Tuning a helical minibinder against a bacterial STAS domain

The binder covers a patch on a bacterial STAS domain-containing protein, formed mainly by two helices and their adjoining loops. Leucine, valine and threonine side chains make much of this surface nonpolar, while exposed backbone groups and nearby charged residues offer polar partners. The binder is a 64-residue chain with three helices.

Target sequence: MTSTSLEHEDLREDLRRIRLGGRLDMVGVGEIELRFTSLAASKPMRVLVDLTGVSFLASVGLRCIIHSARAQEQKGGRMALLVGDNTLVRSTLETVGVSDIIPVCSDEASAIDALSG

Starting binder sequence: MSEIRRRFLELLLDEDNPAVAELFAKFFDEIQEKGENNPDQLERGLERLMQKIDKWIERRRRRQ

Computed backbone of the complex, before any changes:
Amino acid sequence: MTSTSLEHEDLREDLRRIRLGGRLDMVGVGEIELRFTSLAASKPMRVLVDLTGVSFLASVGLRCIIHSARAQEQKGGRMALLVGDNTLVRSTLETVGVSDIIPVCSDEASAIDALSG
Amino acid sequence: MSEIRRRFLELLLDEDNPAVAELFAKFFDEIQEKGENNPDQLERGLERLMQKIDKWIERRRRRQ
Repeated sequence: MTSTSLEHEDLREDLRRIRLGGRLDMVGVGEIELRFTSLAASKPMRVLVDLTGVSFLASVGLRCIIHSARAQEQKGGRMALLVGDNTLVRSTLETVGVSDIIPVCSDEASAIDALSG
Repeated sequence: MSEIRRRFLELLLDEDNPAVAELFAKFFDEIQEKGENNPDQLERGLERLMQKIDKWIERRRRRQ
């Protein structure tokens, strides 16, 4: 049983939600990174990355997310992170400064608003 | 503080110096594994790591 999950849904033609769950460690990221990168950064889109179900965020997971956000920005798209009430992930992202470079949002409506530029 | 945070991300993502990036990755992962993610514990850990980073940066500059 994999400890890491990835689901996605195109809410609109230019708006994609990618929901990650479980552990984003070396093993988990290794299982989903190619799919995540393709979904998050292969073409210009507005991408909502839903981290509400993430139980552990290792450095490899953080790098994966940030690299994809930078790639999306370079293509003219955008990325926002939904953390909801996941205080572990929110605290980590804010403390290391990710919230200064990628919007970190408490609810889906706020994340979609941040993507609307 | 925000300068330390900015340097942390730059060094964590440094593709040209993977040894430095690995040091930051190890620190980050150790804190996450221990569950020491309250702000005070994370900040104290970052201060200790920043001392190591300053040495690392000095070595990098002397190689120029």

All structures and binding outcomes here are computational estimates, and none has been measured.

At the start, the binder's first helix lies against target Arg63, Ile66 and the stretch from Thr95 to Val98. Its second helix covers target Phe56 to Ser59, Leu62, Thr92 and Val96, and its third reaches target Thr95. Every change is made in the binder, and each variant is built on and compared with the template, the best design so far.

1. The pair p.Asn17Asp/p.Asn37Gly is predicted to strengthen binding greatly. Both positions lie in loops, and residue 17 has no steady target contact before or after. Gly37 gives up the asparagine's contact with target Leu88 but keeps the backbone hydrogen bond to target Ser91. Elsewhere, binder Phe8 gains target Leu62 and binder Leu12 gains target Ser59. Glycine may let the loop turn more easily, but neither change can be credited alone. This variant becomes the template.

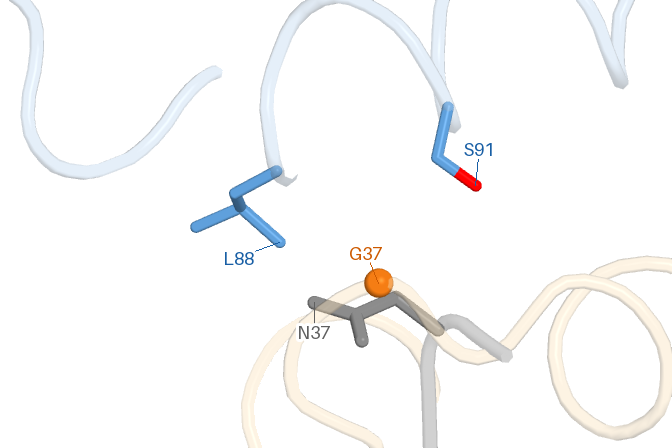
The p.Asn37Gly site near target Leu88 and Ser91, with the old side chain gray, the new residue orange and target residues blue. Throughout, dashed lines are the polar contacts of just the one model drawn; a bond that most other predictions lack is treated as absent in the text.

2. With p.Leu12Trp, in the first helix, predicted binding weakens. Tryptophan keeps the leucine's contacts with target Ser59, Leu62 and Arg63 and adds Ile66, but the backbone hydrogen bond to Arg63 disappears. Binder Phe8 also loses target Leu62, and binder Asp29 loses its hydrogen bond to the target Ser59 backbone. The bulky ring may gain its reach by displacing its neighbors. The template stays.

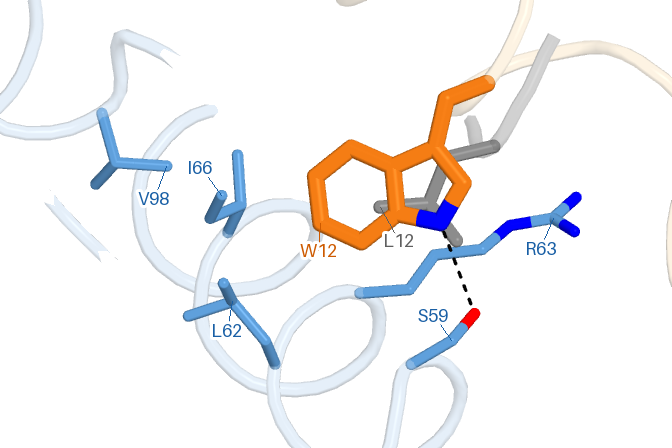
The p.Leu12Trp change with target Ser59, Leu62, Arg63, Ile66 and Val98.

3. In the second helix, p.Gln32Asn is predicted to strengthen binding. The shorter amide still touches target Phe56 and hydrogen-bonds to the target Leu57 backbone, while giving up both contact and hydrogen bond with target Thr92. Binder Phe27 now reaches target Val96 as Phe28 leaves it, and binder Met1 meets target Asp100. Asparagine may hold the same backbone partner with less flexibility to lose on binding. The change is carried forward.

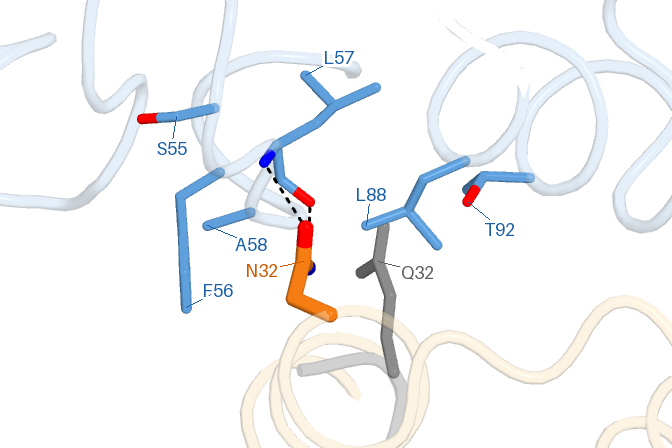
The p.Gln32Asn change beside target Ser55 to Ala58, Leu88 and Thr92.

4. Combining p.Phe28Tyr/p.Asn32Ile in the second helix is predicted to weaken binding. Tyr28 retains target Ser59 and Leu62 but loses Ala58 and Thr92. Ile32 still meets target Phe56, yet its hydrocarbon side chain cannot hydrogen-bond, and the link to the target Leu57 backbone is gone. Either the added hydroxyl or the missing amide could be responsible, and neither change is kept.

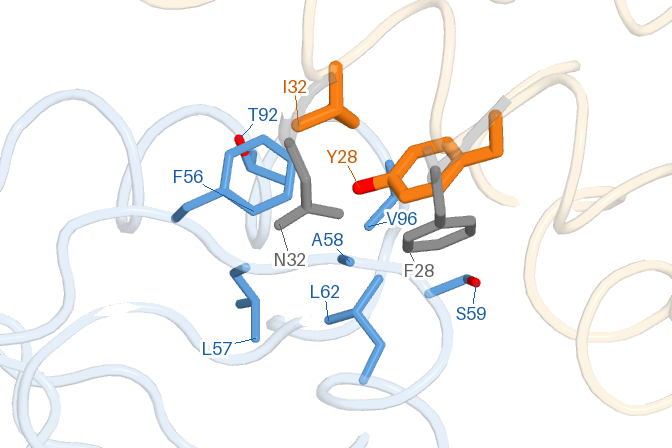
The p.Phe28Tyr/p.Asn32Ile changes with target Phe56 to Ser59, Leu62, Thr92 and Val96, the old binder laid onto the new pose.

5. The first-helix change p.Phe8Ile is predicted to weaken binding sharply. Both side chains touch target Val96, so the local contacts explain little. However, binder Phe27 loses target Val96, and binder Phe28 shifts from target Ala58 and Thr92 toward Val96. The ring at position 8 may support the neighboring aromatic side chains in a way that smaller, branched isoleucine cannot. Phe8 stays.

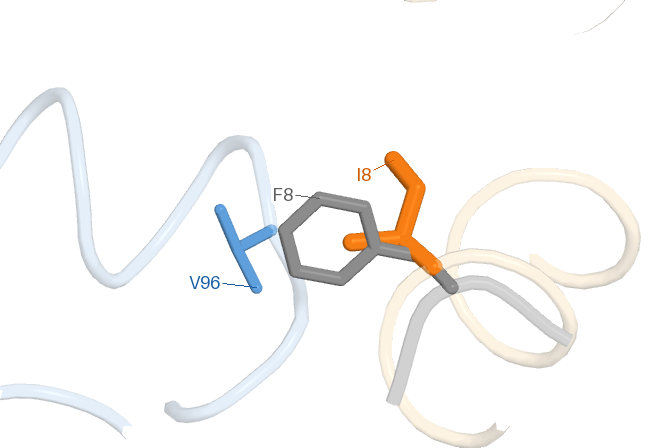
The p.Phe8Ile change next to target Val96.

6. For p.Leu42Phe, in the third helix, the prediction is much weaker binding. Leucine rests against target Thr95, whereas the variant yields no reliable model of the complex, leaving no new contacts to examine. The ring may be too large for this space. The template is unchanged.

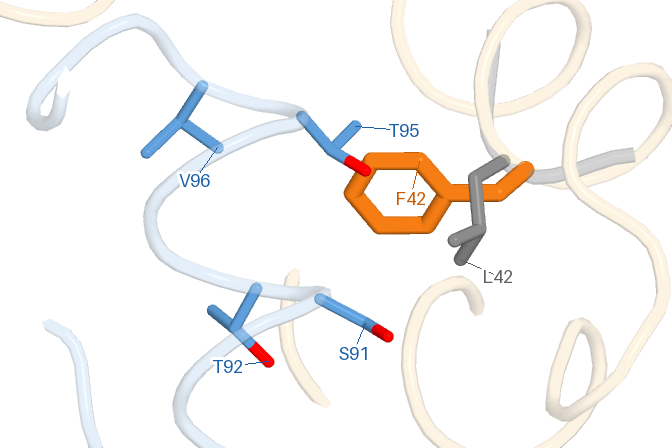
The p.Leu42Phe variant laid onto the earlier design's pose, with target Ser91, Thr92, Thr95 and Val96.

7. Introducing p.Leu13Tyr in the first helix leaves predicted binding about the same. Tyrosine keeps target Ile66, His67 and Arg70, loses Arg63 and adds a backbone hydrogen bond to His67. This partly polar edge of the patch seems to accommodate either side chain. The template keeps leucine.

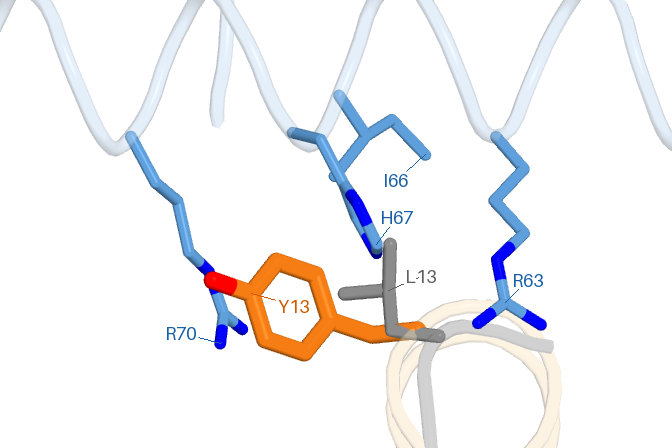
The p.Leu13Tyr change with target Arg63, Ile66, His67 and Arg70.

8. Early in the first helix, p.Arg5Gln is predicted to strengthen binding. In the template, arginine touches target Thr95, Val96 and Gly97 and hydrogen-bonds to the Thr95 backbone. Glutamine keeps that bond and the contacts with Val96 and Gly97, and also bonds to the target Glu94 backbone. Its shorter, neutral side chain appears well suited to the exposed backbone at the end of this target helix. This variant becomes the template.

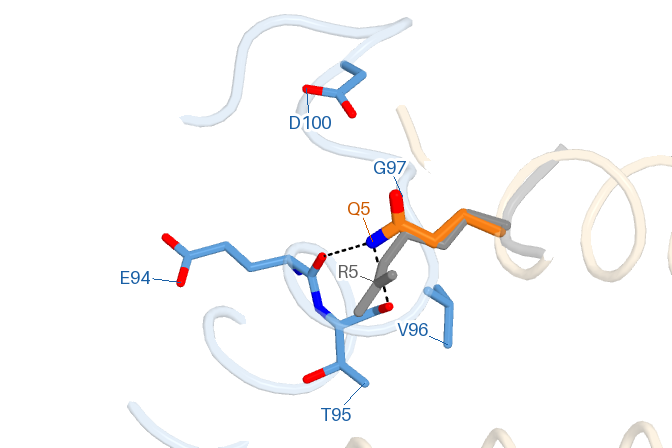
The p.Arg5Gln change with target Glu94 to Gly97 and Asp100.

9. On this template, p.Leu42Phe is predicted to weaken binding substantially. Leucine touches target Ser91 and Thr95, but phenylalanine keeps only Thr95, which binder Leu46 loses. A new salt bridge between binder Asp14 and target Arg70 evidently does not compensate. The ring probably disturbs how the third helix sits, and Leu42 stays.

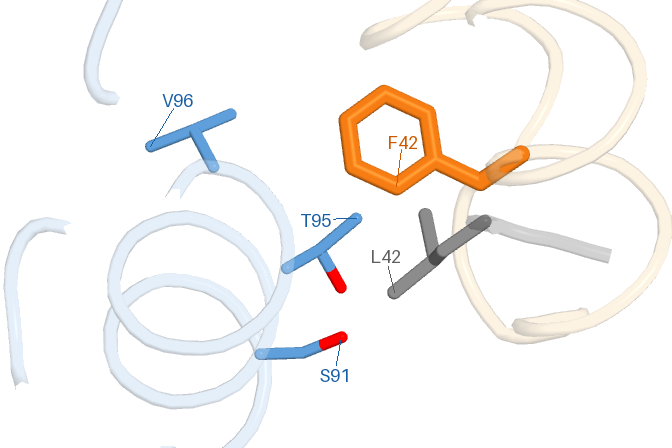
The p.Leu42Phe change with target Ser91, Thr95 and Val96.

10. A large drop in predicted binding follows p.Phe27Glu, in the second helix. Phenylalanine touches target Val96, while glutamate makes no steady target contact, and binder Leu42 loses target Thr95. Binder Asp29 gains hydrogen bonds to target Ser59 and binder Glu33 a salt bridge to target Arg23. These polar gains seem a poor exchange for a ring in a nonpolar cluster. The change is dropped.

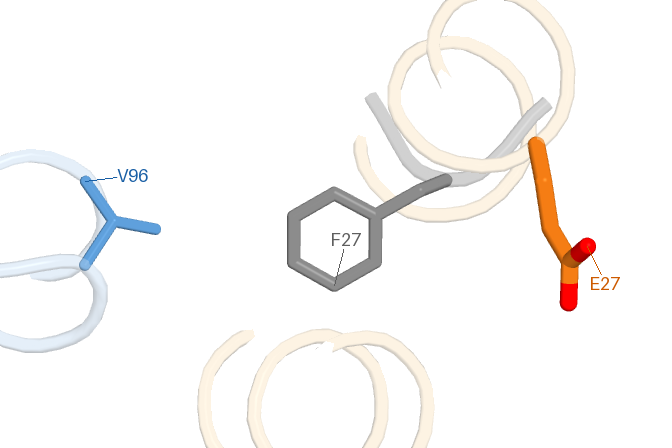
The p.Phe27Glu change near target Val96.

11. Together, p.Glu36Gly/p.Leu42Phe are predicted to weaken binding. In the loop after the second helix, Glu36 touches target Thr87, whereas glycine only grazes target Leu88. Phe42 trades target Ser91 for Thr92 and keeps Thr95, which binder Leu46 again loses. The penalty is milder than for p.Leu42Phe alone, perhaps because a more flexible loop helps accommodate the ring. Neither change is kept.

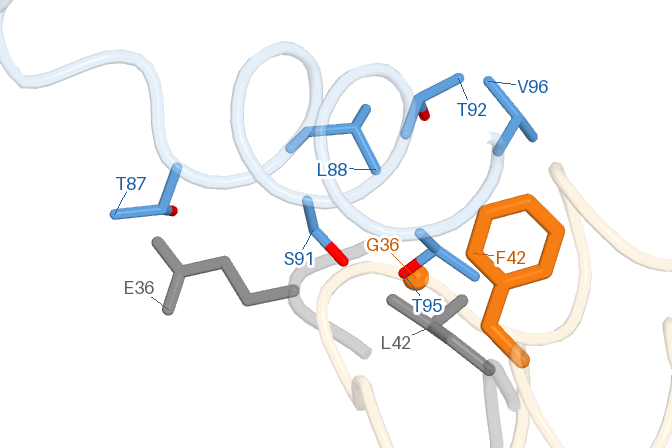
The p.Glu36Gly/p.Leu42Phe changes with target Thr87, Leu88, Ser91, Thr92, Thr95 and Val96.

12. The second-helix change p.Ile31Asp is predicted to make little difference to binding. Isoleucine touches target Leu88, and aspartate has no steady target contact. The nearby binder rings rearrange, with Phe28 replacing Phe27 at target Val96. The Leu88 contact therefore seems dispensable, although nothing is gained by removing it. The template stays.

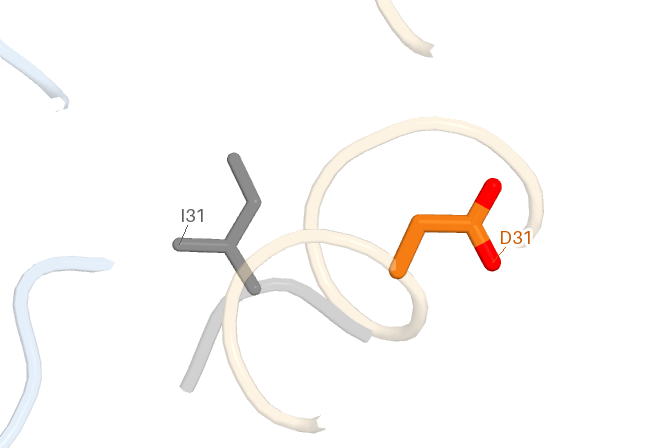
The p.Ile31Asp change, with the old binder laid onto the new pose and no target residue close enough to draw.

13. With p.Phe28Arg, binding is predicted to be far weaker. Phenylalanine lies against target Ala58, Ser59 and Leu62, but the arginine variant cannot be placed on the target with confidence. A long, charged side chain is probably a poor match for this largely nonpolar spot. Phe28 is retained.

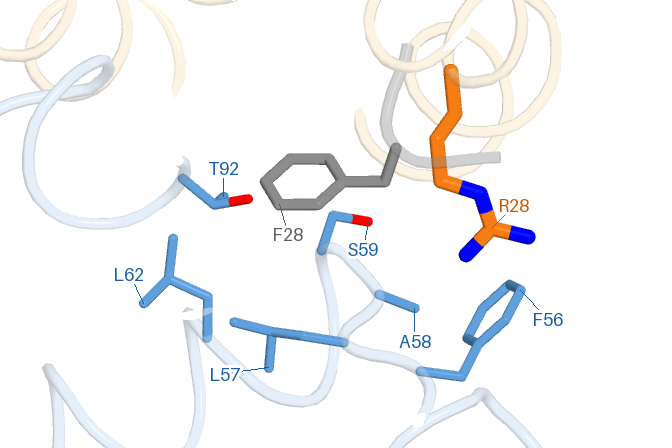
The p.Phe28Arg variant laid onto the earlier design's pose, with target Phe56 to Ser59, Leu62 and Thr92.

14. The combination p.Ala25Ser/p.Leu42Phe is predicted to weaken binding markedly. Ala25, in the second helix, just brushes target Ser59, and serine makes no steady contact. Phe42 again keeps target Thr95 and loses Ser91. Since p.Leu42Phe alone carries a large predicted penalty, this says little about serine. Both changes are discarded.

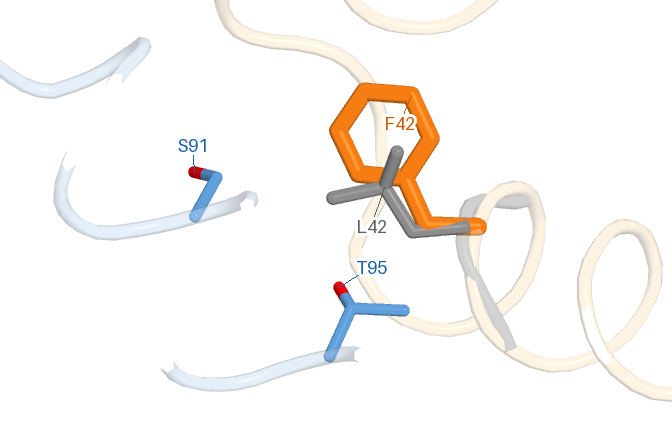
The p.Leu42Phe change with target Ser91 and Thr95.

15. Predicted binding falls steeply with p.Phe24Lys, also in the second helix. Phenylalanine only skims target Ser59 and lysine has no steady target contact, so direct contacts hardly explain the result. Binder Phe27 loses target Val96 and binder Leu46 loses target Thr95. Phe24 may help hold the binder's own helices together, a role poorly suited to a charged residue. The template stays.

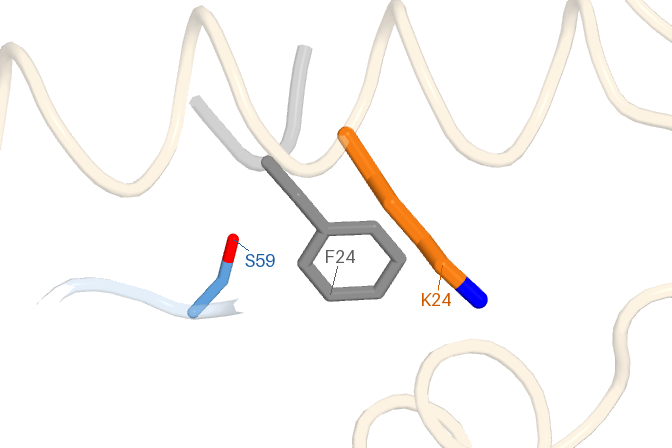
The p.Phe24Lys change near target Ser59.

16. The change p.Phe28Ser is predicted to weaken binding greatly. Serine still touches target Ala58 and forms a hydrogen bond to the target Ser59 backbone, but the ring's packing against Ser59 and Leu62 is lost. Taken with the arginine and tyrosine variants, this suggests that the site favors a large, wholly nonpolar side chain. The change is not kept.

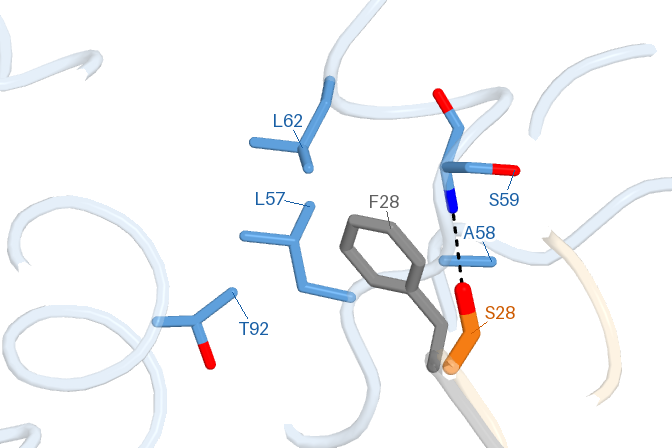
The p.Phe28Ser change with target Leu57, Ala58, Ser59, Leu62 and Thr92.

17. For p.Ala25Leu/p.Glu36Lys, predicted binding is essentially unchanged. Leu25 makes fuller contact with target Ser59 than alanine does, while Lys36 leaves target Thr87 and only brushes Leu88. Both positions may be tolerant, or their effects may cancel. The template stays.

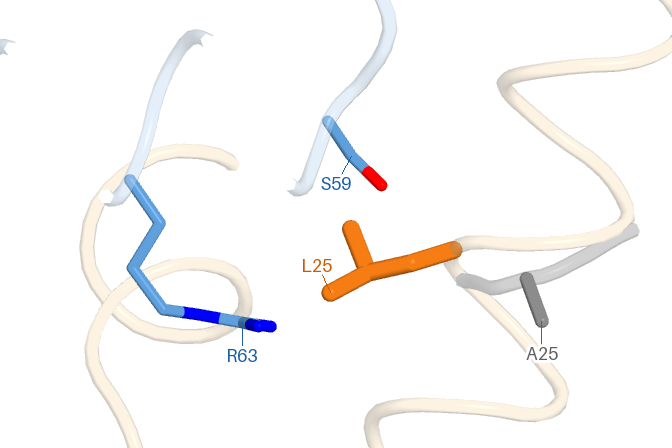
The p.Ala25Leu change with target Ser59 and Arg63, the old binder laid onto the new pose.

The best design is variant 8, which carries p.Arg5Gln/p.Asn17Asp/p.Gln32Asn/p.Asn37Gly. It is predicted to bind much more strongly than the starting design, and its interface is modelled with confidence.

Final binder sequence: MSEIQRRFLELLLDEDDPAVAELFAKFFDEINEKGEGNPDQLERGLERLMQKIDKWIERRRRRQ

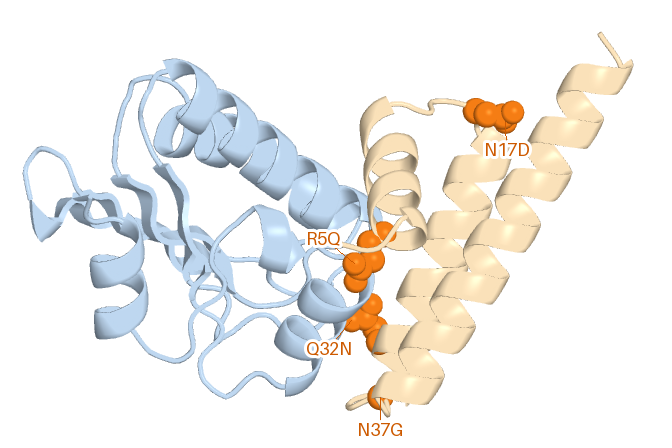
The whole final complex, with the target pale blue, the binder pale orange and the side chains that differ from the start as orange spheres.

For this target, the predictions favor a nonpolar center with compact amides at its edges. In the binder, they favor phenylalanine at position 28 against target Ala58, Ser59 and Leu62, and at positions 8 and 27 around target Val96. Phe24 is also worth keeping, probably as structural support. Leucine is preferred over a larger aromatic at position 12, against target Ser59, Leu62 and Arg63, and at position 42, against target Ser91 and Thr95.

Exposed target backbone appears best met by neutral amides, with binder Gln5 at target Glu94 and Thr95 and binder Asn32 at target Leu57. The binder's loops are favored with Asp17 and Gly37, though only as a pair. Binder positions 13 and 31 look more permissive, as do 25 and 36 when changed together. The predictions argue against charge at binder positions 24, 27 and 28, smaller side chains at 8 and 28, extra bulk at 12 and 42, and giving up central nonpolar packing for a new hydrogen bond or salt bridge.